Designing a nanobody against a Streptomyces recombinase family protein

A valine near the end of a helix sits at the centre of this binding site, with arginines and glutamates close by. It belongs to our target, a recombinase family protein from Streptomyces. Nothing here is measured: both structures and outcomes are computed predictions.

The target sequence: MLYACHELGDPVATLRLLRTRALDRGWVVHAELYDLCPLAARSTQRPQWQLVMKLLTQGDAQAVLVLKEAQIELERRHQLEVRRRLEVVGATAHFLLEPRRSRREVLRRGGG

The starting binder, a nanobody: EVQLVESGGGLVQAGGSLRLSCVASGISLSTGLIAWYRQPPGNERDWVATIRGSRTRYADSVKGRFTVSRDNAKNTLYLQMNSLEPEDTATYYCWDFNNDIWGQGTLVTVSS

Computed backbone of the complex, before any changes:
Amino acid sequence: MLYACHELGDPVATLRLLRTRALDRGWVVHAELYDLCPLAARSTQRPQWQLVMKLLTQGDAQAVLVLKEAQIELERRHQLEVRRRLEVVGATAHFLLEPRRSRREVLRRGGG
Amino acid sequence: EVQLVESGGGLVQAGGSLRLSCVASGISLSTGLIAWYRQPPGNERDWVATIRGSRTRYADSVKGRFTVSRDNAKNTLYLQMNSLEPEDTATYYCWDFNNDIWGQGTLVTVSS
Repeated sequence: MLYACHELGDPVATLRLLRTRALDRGWVVHAELYDLCPLAARSTQRPQWQLVMKLLTQGDAQAVLVLKEAQIELERRHQLEVRRRLEVVGATAHFLLEPRRSRREVLRRGGG
Repeated sequence: EVQLVESGGGLVQAGGSLRLSCVASGISLSTGLIAWYRQPPGNERDWVATIRGSRTRYADSVKGRFTVSRDNAKNTLYLQMNSLEPEDTATYYCWDFNNDIWGQGTLVTVSS
């Protein structure tokens, strides 16, 4: 899956970049979703992020690609809450603009 | 108002078995998504297992040794731990996905 959040920018341009990088990684893109809201808006109040979580929870997709973690949540404590929710359902989040270094990310499993 | 209470922890020798319990109040475990976590001494909490309806998932480190089950009449979740290793020493927590509620934890110590 691909996700973007923009208050004023162009989420379609962001999604196009994400799609190119997902295809380069050999992903099948299940859906491309975006919210038009400030980044300070909590992810729990974003309709399209809630749909991302629902699809990942149901197993309809296994991963989501986003530009950076701040596109989902700004505060570290809320970022960790989202990571925990993804972990328990067996889903992964990938961030195009941030190096992956977290010890909690054993997420590139499943032949990918 | 939602509360989770873990019990059944203790001291056990390597190769032994324990069964942990998580009693819920204020929620129904039959419709919930509940996870077991563990926090080894001096470390962060690590995901152990998830149950949602009839579906279960396990961390690679516990697959084949740990089993999650549920008693809906008692609103209780169980973690059966077999073939325990010293690396399983941790405080074990249950966590409710929907409400973001943790129990108090129960300590498991595995001696060599």

Numbering runs sequentially along each chain, without an antibody scheme. The valine is target Val88, initially surrounded by binder Ala35, Tyr37, Trp47, Thr50, Trp95 and Phe97. Each mutant is compared with the best design so far, called the parent, and every replacement is in the binder.

In CDR1, Leu33 grazes target Thr57, Val88 and Val89. Is Leu33Ile likely to make the binder stickier? Yes, it is predicted to be stickier, and this mutant becomes the parent. Isoleucine makes the same light contacts, so they don't explain the gain.

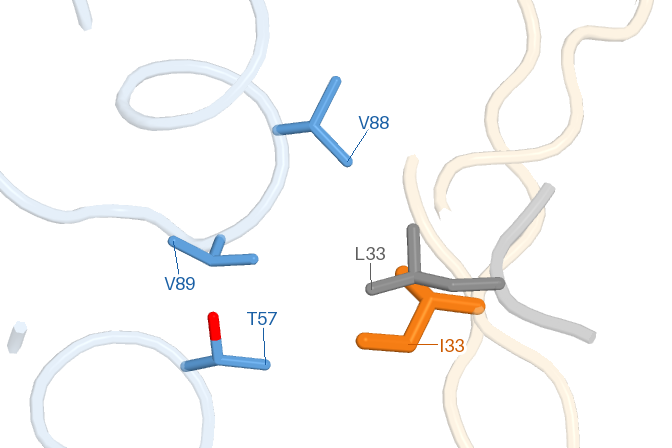
Leu33Ile, with the old side chain gray, the new one orange, and target Thr57, Val88 and Val89 blue. Throughout, dashed lines are the polar contacts of just the one model drawn; only those that persist from model to model count as bonds in the text.

In CDR2, Arg57 hydrogen bonds to the backbone of target Glu87 and Val88. In CDR3, Phe97 rests against target Thr57, Arg85, Val88 and Val89, while Asp100 forms a salt bridge with target Arg84. Would Arg57Val, Phe97Thr and Asp100Gln together change binding? Yes, predicted binding is far weaker. No reliable pose emerges, and the blame can't be assigned to one replacement.

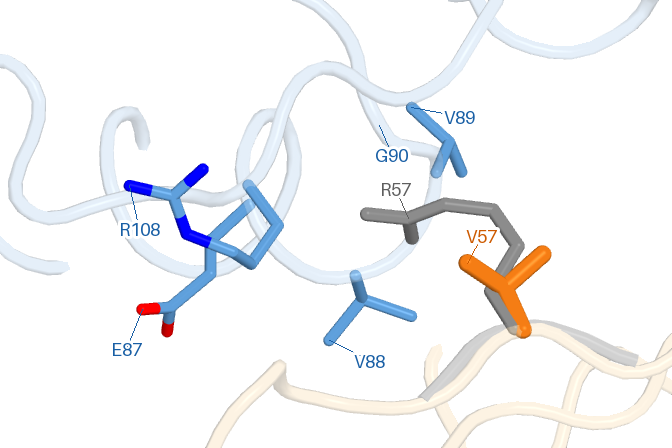
Arg57Val overlaid on the parent's pose, near target Glu87 and Val88.

Arg52 in CDR2 touches target Thr57 and hydrogen bonds to its backbone. Would Arg52Pro, with Asp100Pro at the bridge to target Arg84, be a gain or a loss? Neither, by prediction, so the parent stays. The pose shifts: binder Pro52 has no steady contact, Pro100 skims target Glu81 and Arg85, and binder Phe97 leaves target Val88. The old polar contacts appear dispensable.

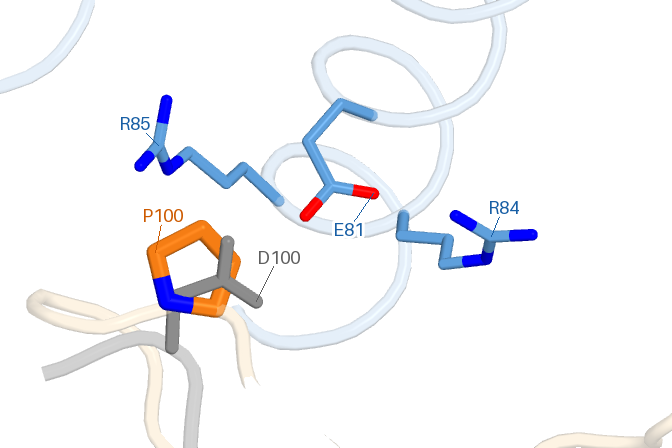
Asp100Pro with target Glu81, Arg84 and Arg85.

Binder Ile33 and Phe97 both meet target Val88 and Val89, while Tyr58 in CDR2 has no regular partner. Is binding preserved with Ile33Arg, Tyr58Phe and Phe97Val? No, it is predicted to fall sharply, leaving no convincing pose. A charge beside the valines may be costly, though this mutant doesn't isolate it.

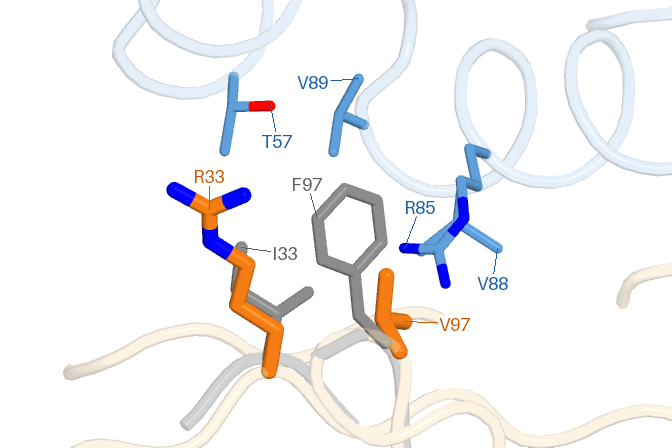
Phe97Val and Ile33Arg overlaid on the parent's pose, near target Arg85, Val88 and Val89.

Besides its hydrogen bonds, binder Arg57 lies against target Val89 and Gly90. Is Arg57Thr alone likely to make the binder stickier? No, it is expected to be far less sticky, and its placement becomes uncertain. Threonine is probably too short to reach the backbone carbonyls at the helix end, which suit a positively charged donor.

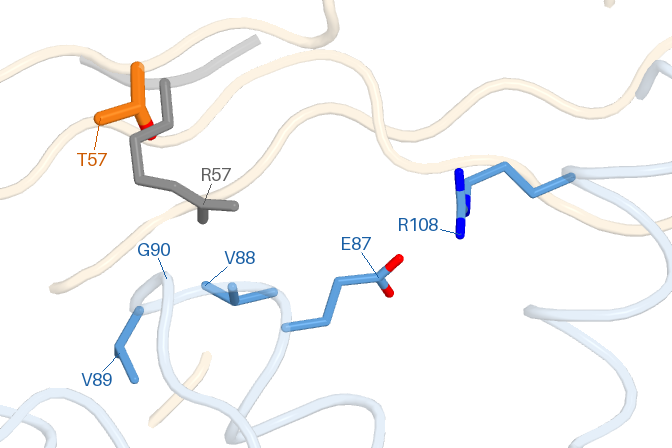
Arg57Thr with target Glu87, Val88, Val89 and Gly90.

Asn98 in CDR3 brushes target Arg85. Would Asn98Gly, with Arg57Thr and Phe97Leu at two contacts to target Val88, make any difference? Yes, modelled binding is weaker, with no dependable pose. The missing arginine could account for the drop, though it is unclear why this one is milder than with Arg57Thr alone.

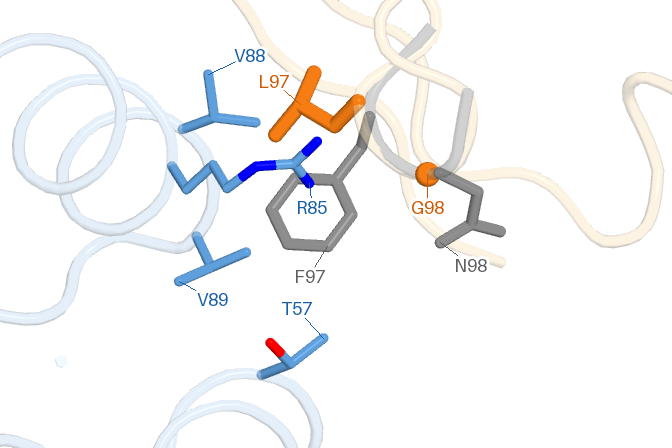
Phe97Leu and Asn98Gly overlaid on the parent's pose, near target Arg85 and Val88.

Would Ile33Leu, Phe97Ser and Asn98Tyr, replacing residues that between them touch target Thr57, Arg85 and both valines, be a gain or a loss? A large predicted loss, with the pose unresolved. The starting design accommodates leucine, so suspicion falls mainly on the CDR3 pair.

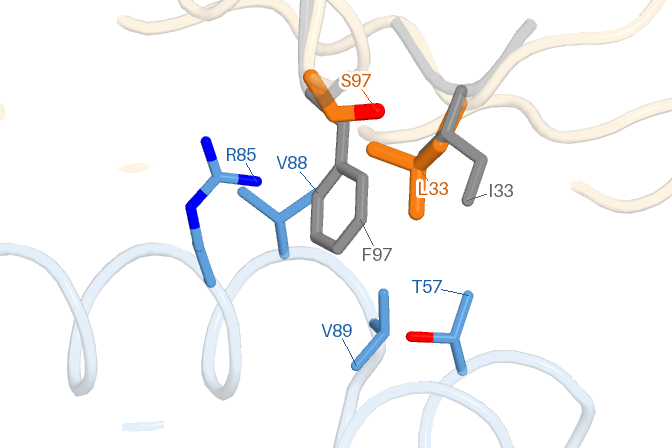
Phe97Ser and Ile33Leu overlaid on the parent's pose, near target Arg85, Val88 and Val89.

Ser28 in CDR1 has no lasting contact, whereas binder Phe97 covers the target valines. Is binding preserved with Ser28Ile and Phe97Ser? No, predicted binding is reduced, and no clear pose forms. Serine may leave that greasy patch uncovered, with nothing in this mutant to compensate.

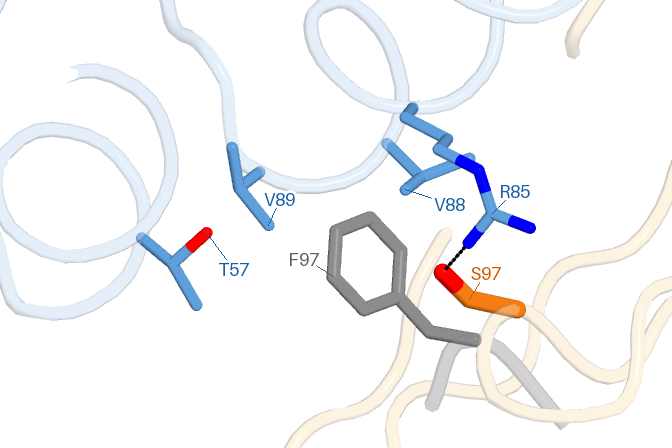
Phe97Ser with target Thr57, Arg85, Val88 and Val89.

Is Arg57Tyr, replacing the donor to the backbone of target Glu87 and Val88, likely to make the binder stickier? No, the prediction is far less sticky, without a trustworthy pose. Tyrosine is large and can donate a hydrogen bond, so arginine's charge, flexibility or forked tip probably matters.

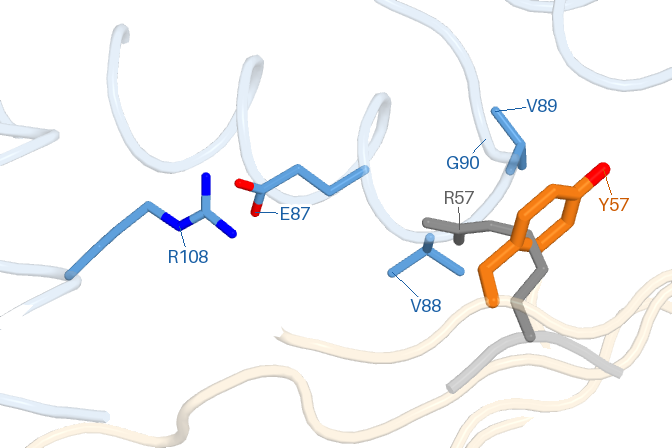
Arg57Tyr with target Glu87, Val88, Val89 and Gly90.

Binder Arg52 holds target Thr57, while binder Arg57 and Phe97 meet the helix end. Would Arg52His, Arg57Leu and Phe97Ile alter binding? Yes, it is computed to be far weaker, and the binder can't be placed reliably. Losing Arg57 may be enough to explain this.

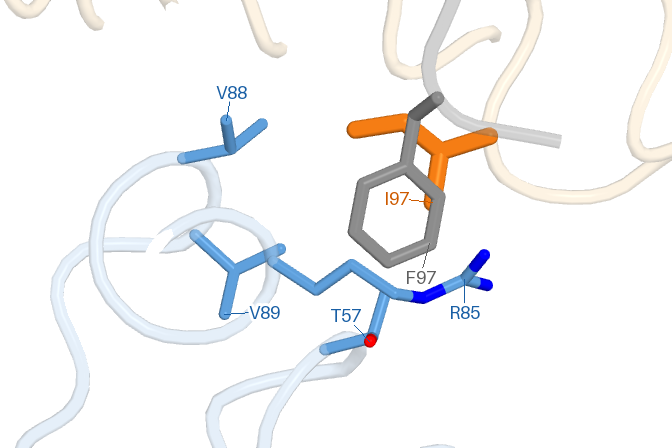
Phe97Ile with target Thr57, Arg85, Val88 and Val89.

Binder Ile33 only skims target Thr57, Val88 and Val89. Is binding preserved with Ile33Val? No, predicted binding drops steeply and the pose is in doubt. Such light contacts don't explain the cost of removing one carbon, although the extra reach may help seat the neighbouring loops.

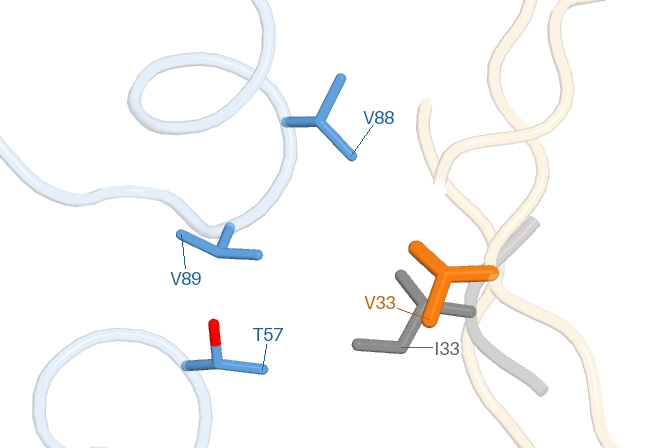
Ile33Val with target Thr57, Val88 and Val89.

Would Asn98Trp, replacing a glancing contact with target Arg85, be a gain or a loss? A predicted loss. Tryptophan does settle against target Thr57, but that contact apparently fails to repay some other cost, perhaps fitting a bulky ring into the loop.

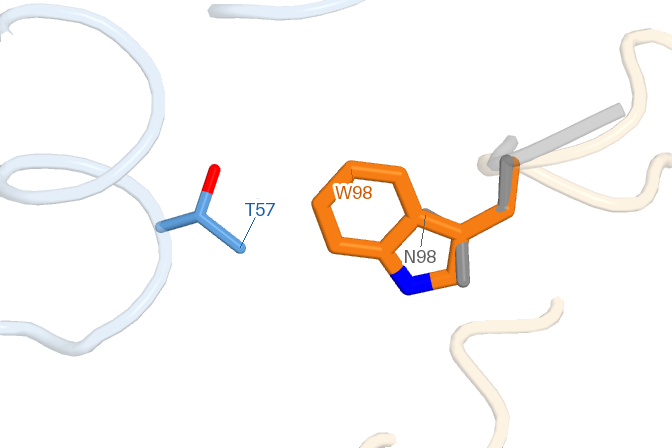
Asn98Trp with target Thr57.

In CDR2, Thr50 touches target Val88 and hydrogen bonds to its backbone, as binder Arg52 does with target Thr57. Are Thr50Ser and Arg52Pro likely to make the binder stickier? Yes, it is predicted to be stickier, and both carry forward into a new parent. Ser50 keeps threonine's contacts, and Pro52 leans on target Val89. Binder Arg55 now hydrogen bonds to the backbone of target Leu56, Thr57 and Val89, suggesting that the pair helps by repositioning a neighbour.

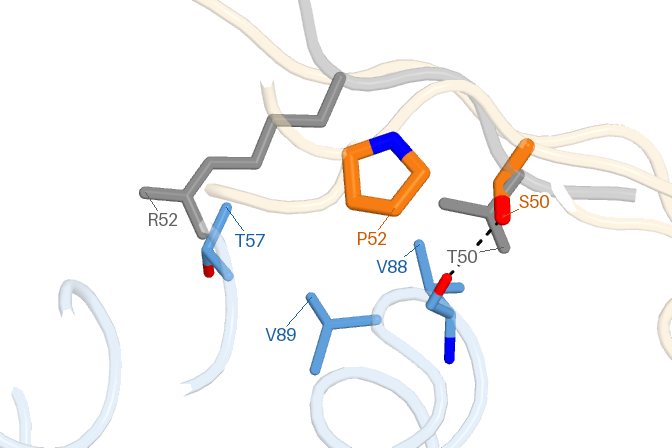
Arg52Pro and Thr50Ser, with the old binder overlaid on the new pose, near target Thr57, Val88 and Val89.

In this parent, Gly53 in CDR2 grazes target Thr57. Binder Phe97 covers target Met53, Arg85 and both valines, while binder Asp100 pairs with target Arg84 but lies near the like charge of target Glu81. Would Gly53Asn, Phe97Gly and Asp100Pro change binding? Yes, modelled binding is stronger, and this mutant becomes the parent.

Asn53 touches target Gln58 and hydrogen bonds to its backbone. Gly97 keeps the bond from its own backbone to target Arg85, and Pro100 meets target Glu81 without a repelling charge. Binder Ile33 now sits firmly against target Arg85, Val88 and Val89, perhaps standing in for the lost ring. Together these changes seem to outweigh losing the salt bridge, binder Arg55's bonds to target Leu56 and Val89, and a backbone bond between binder Asn98 and target Arg85.

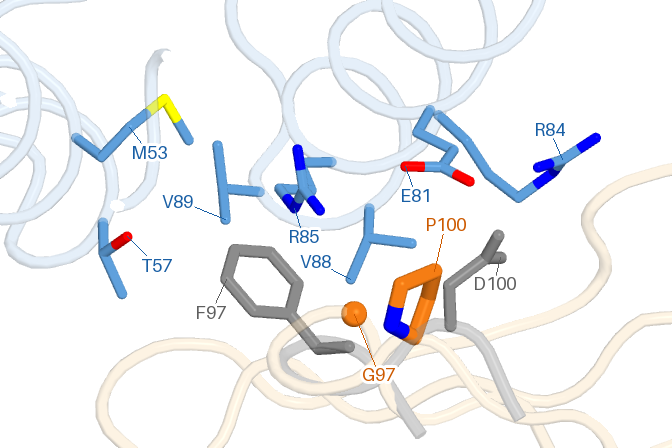
Phe97Gly and Asp100Pro with target Met53, Glu81, Arg84, Arg85, Val88 and Val89.

Would Asn53Gly and Arg57Leu, replacing side chains bonded to the target backbone at Gln58, Glu87 and Val88, be a gain or a loss? A loss is predicted. Gly53 only brushes target Thr57, Leu57 retains just target Val89, and binder Ile33 slips off target Arg85. Binder Arg55 regains its bonds to target Leu56 and Val89, apparently without making up the difference.

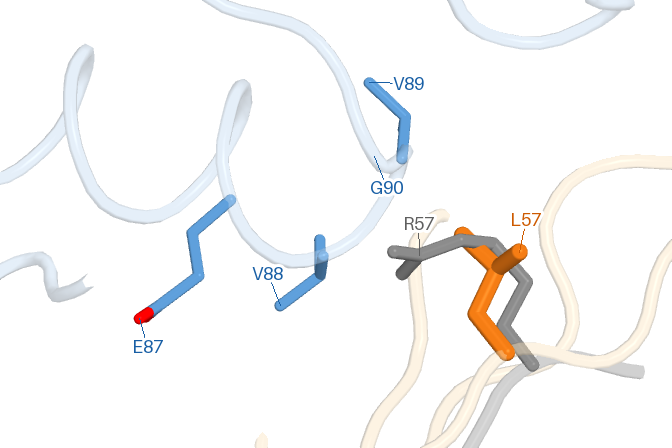
Arg57Leu with target Glu87, Val88, Val89 and Gly90.

The parent's Ile33 presses against target Arg85, Val88 and Val89. Is binding preserved with Ile33Asn? No, it is predicted to be greatly reduced, with no credible pose. A polar amide is probably a poor match for this hydrophobic surface.

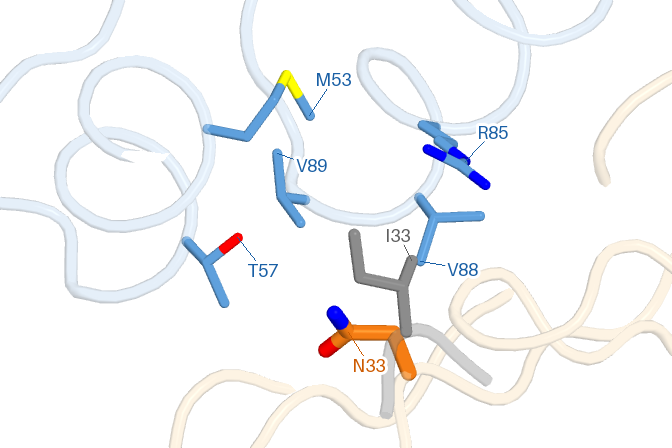
Ile33Asn with target Arg85, Val88 and Val89.

The best design overall carries Leu33Ile, Thr50Ser, Arg52Pro, Gly53Asn, Phe97Gly and Asp100Pro. It is predicted to bind far better than the start, with a confidently modelled interface.

Its sequence: EVQLVESGGGLVQAGGSLRLSCVASGISLSTGIIAWYRQPPGNERDWVASIPNSRTRYADSVKGRFTVSRDNAKNTLYLQMNSLEPEDTATYYCWDGNNPIWGQGTLVTVSS

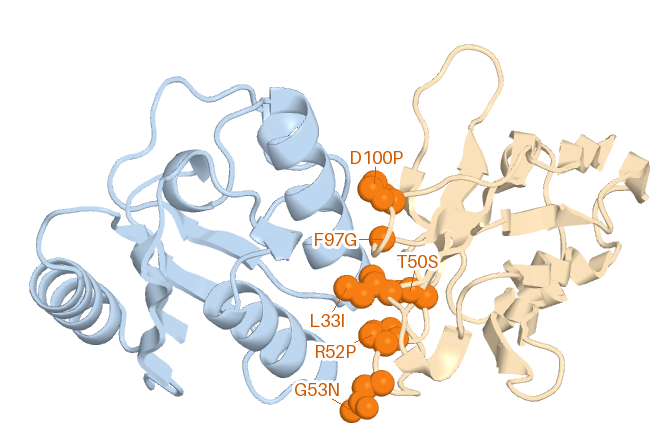
The final complex, with the target pale blue, the binder pale orange and side chains that differ from the start as orange spheres.

For this target, the predictions favor a hydrophobic cradle around Val88, built from binder Ile33, Ala35, Tyr37, Trp47 and Trp95. Only position 33 is varied among these: isoleucine does best, leucine trails, and valine and asparagine fare badly. Binder Tyr37 also hydrogen bonds to target Glu87, and binder Trp102 rests on target Arg84.

Around that cradle, the predictions favor hydrogen bond donors facing the target's backbone, above all binder Arg57, supported by Ser50, Asn53 and Arg55. Binder Pro52, Gly97 and Pro100 suit the site in the combinations tried, and the salt bridge to target Arg84 appears optional. The changes to avoid are replacing binder Arg57, shortening position 33 or making it polar, putting tryptophan at 98, and probably removing Phe97 when nothing else covers the target's valines.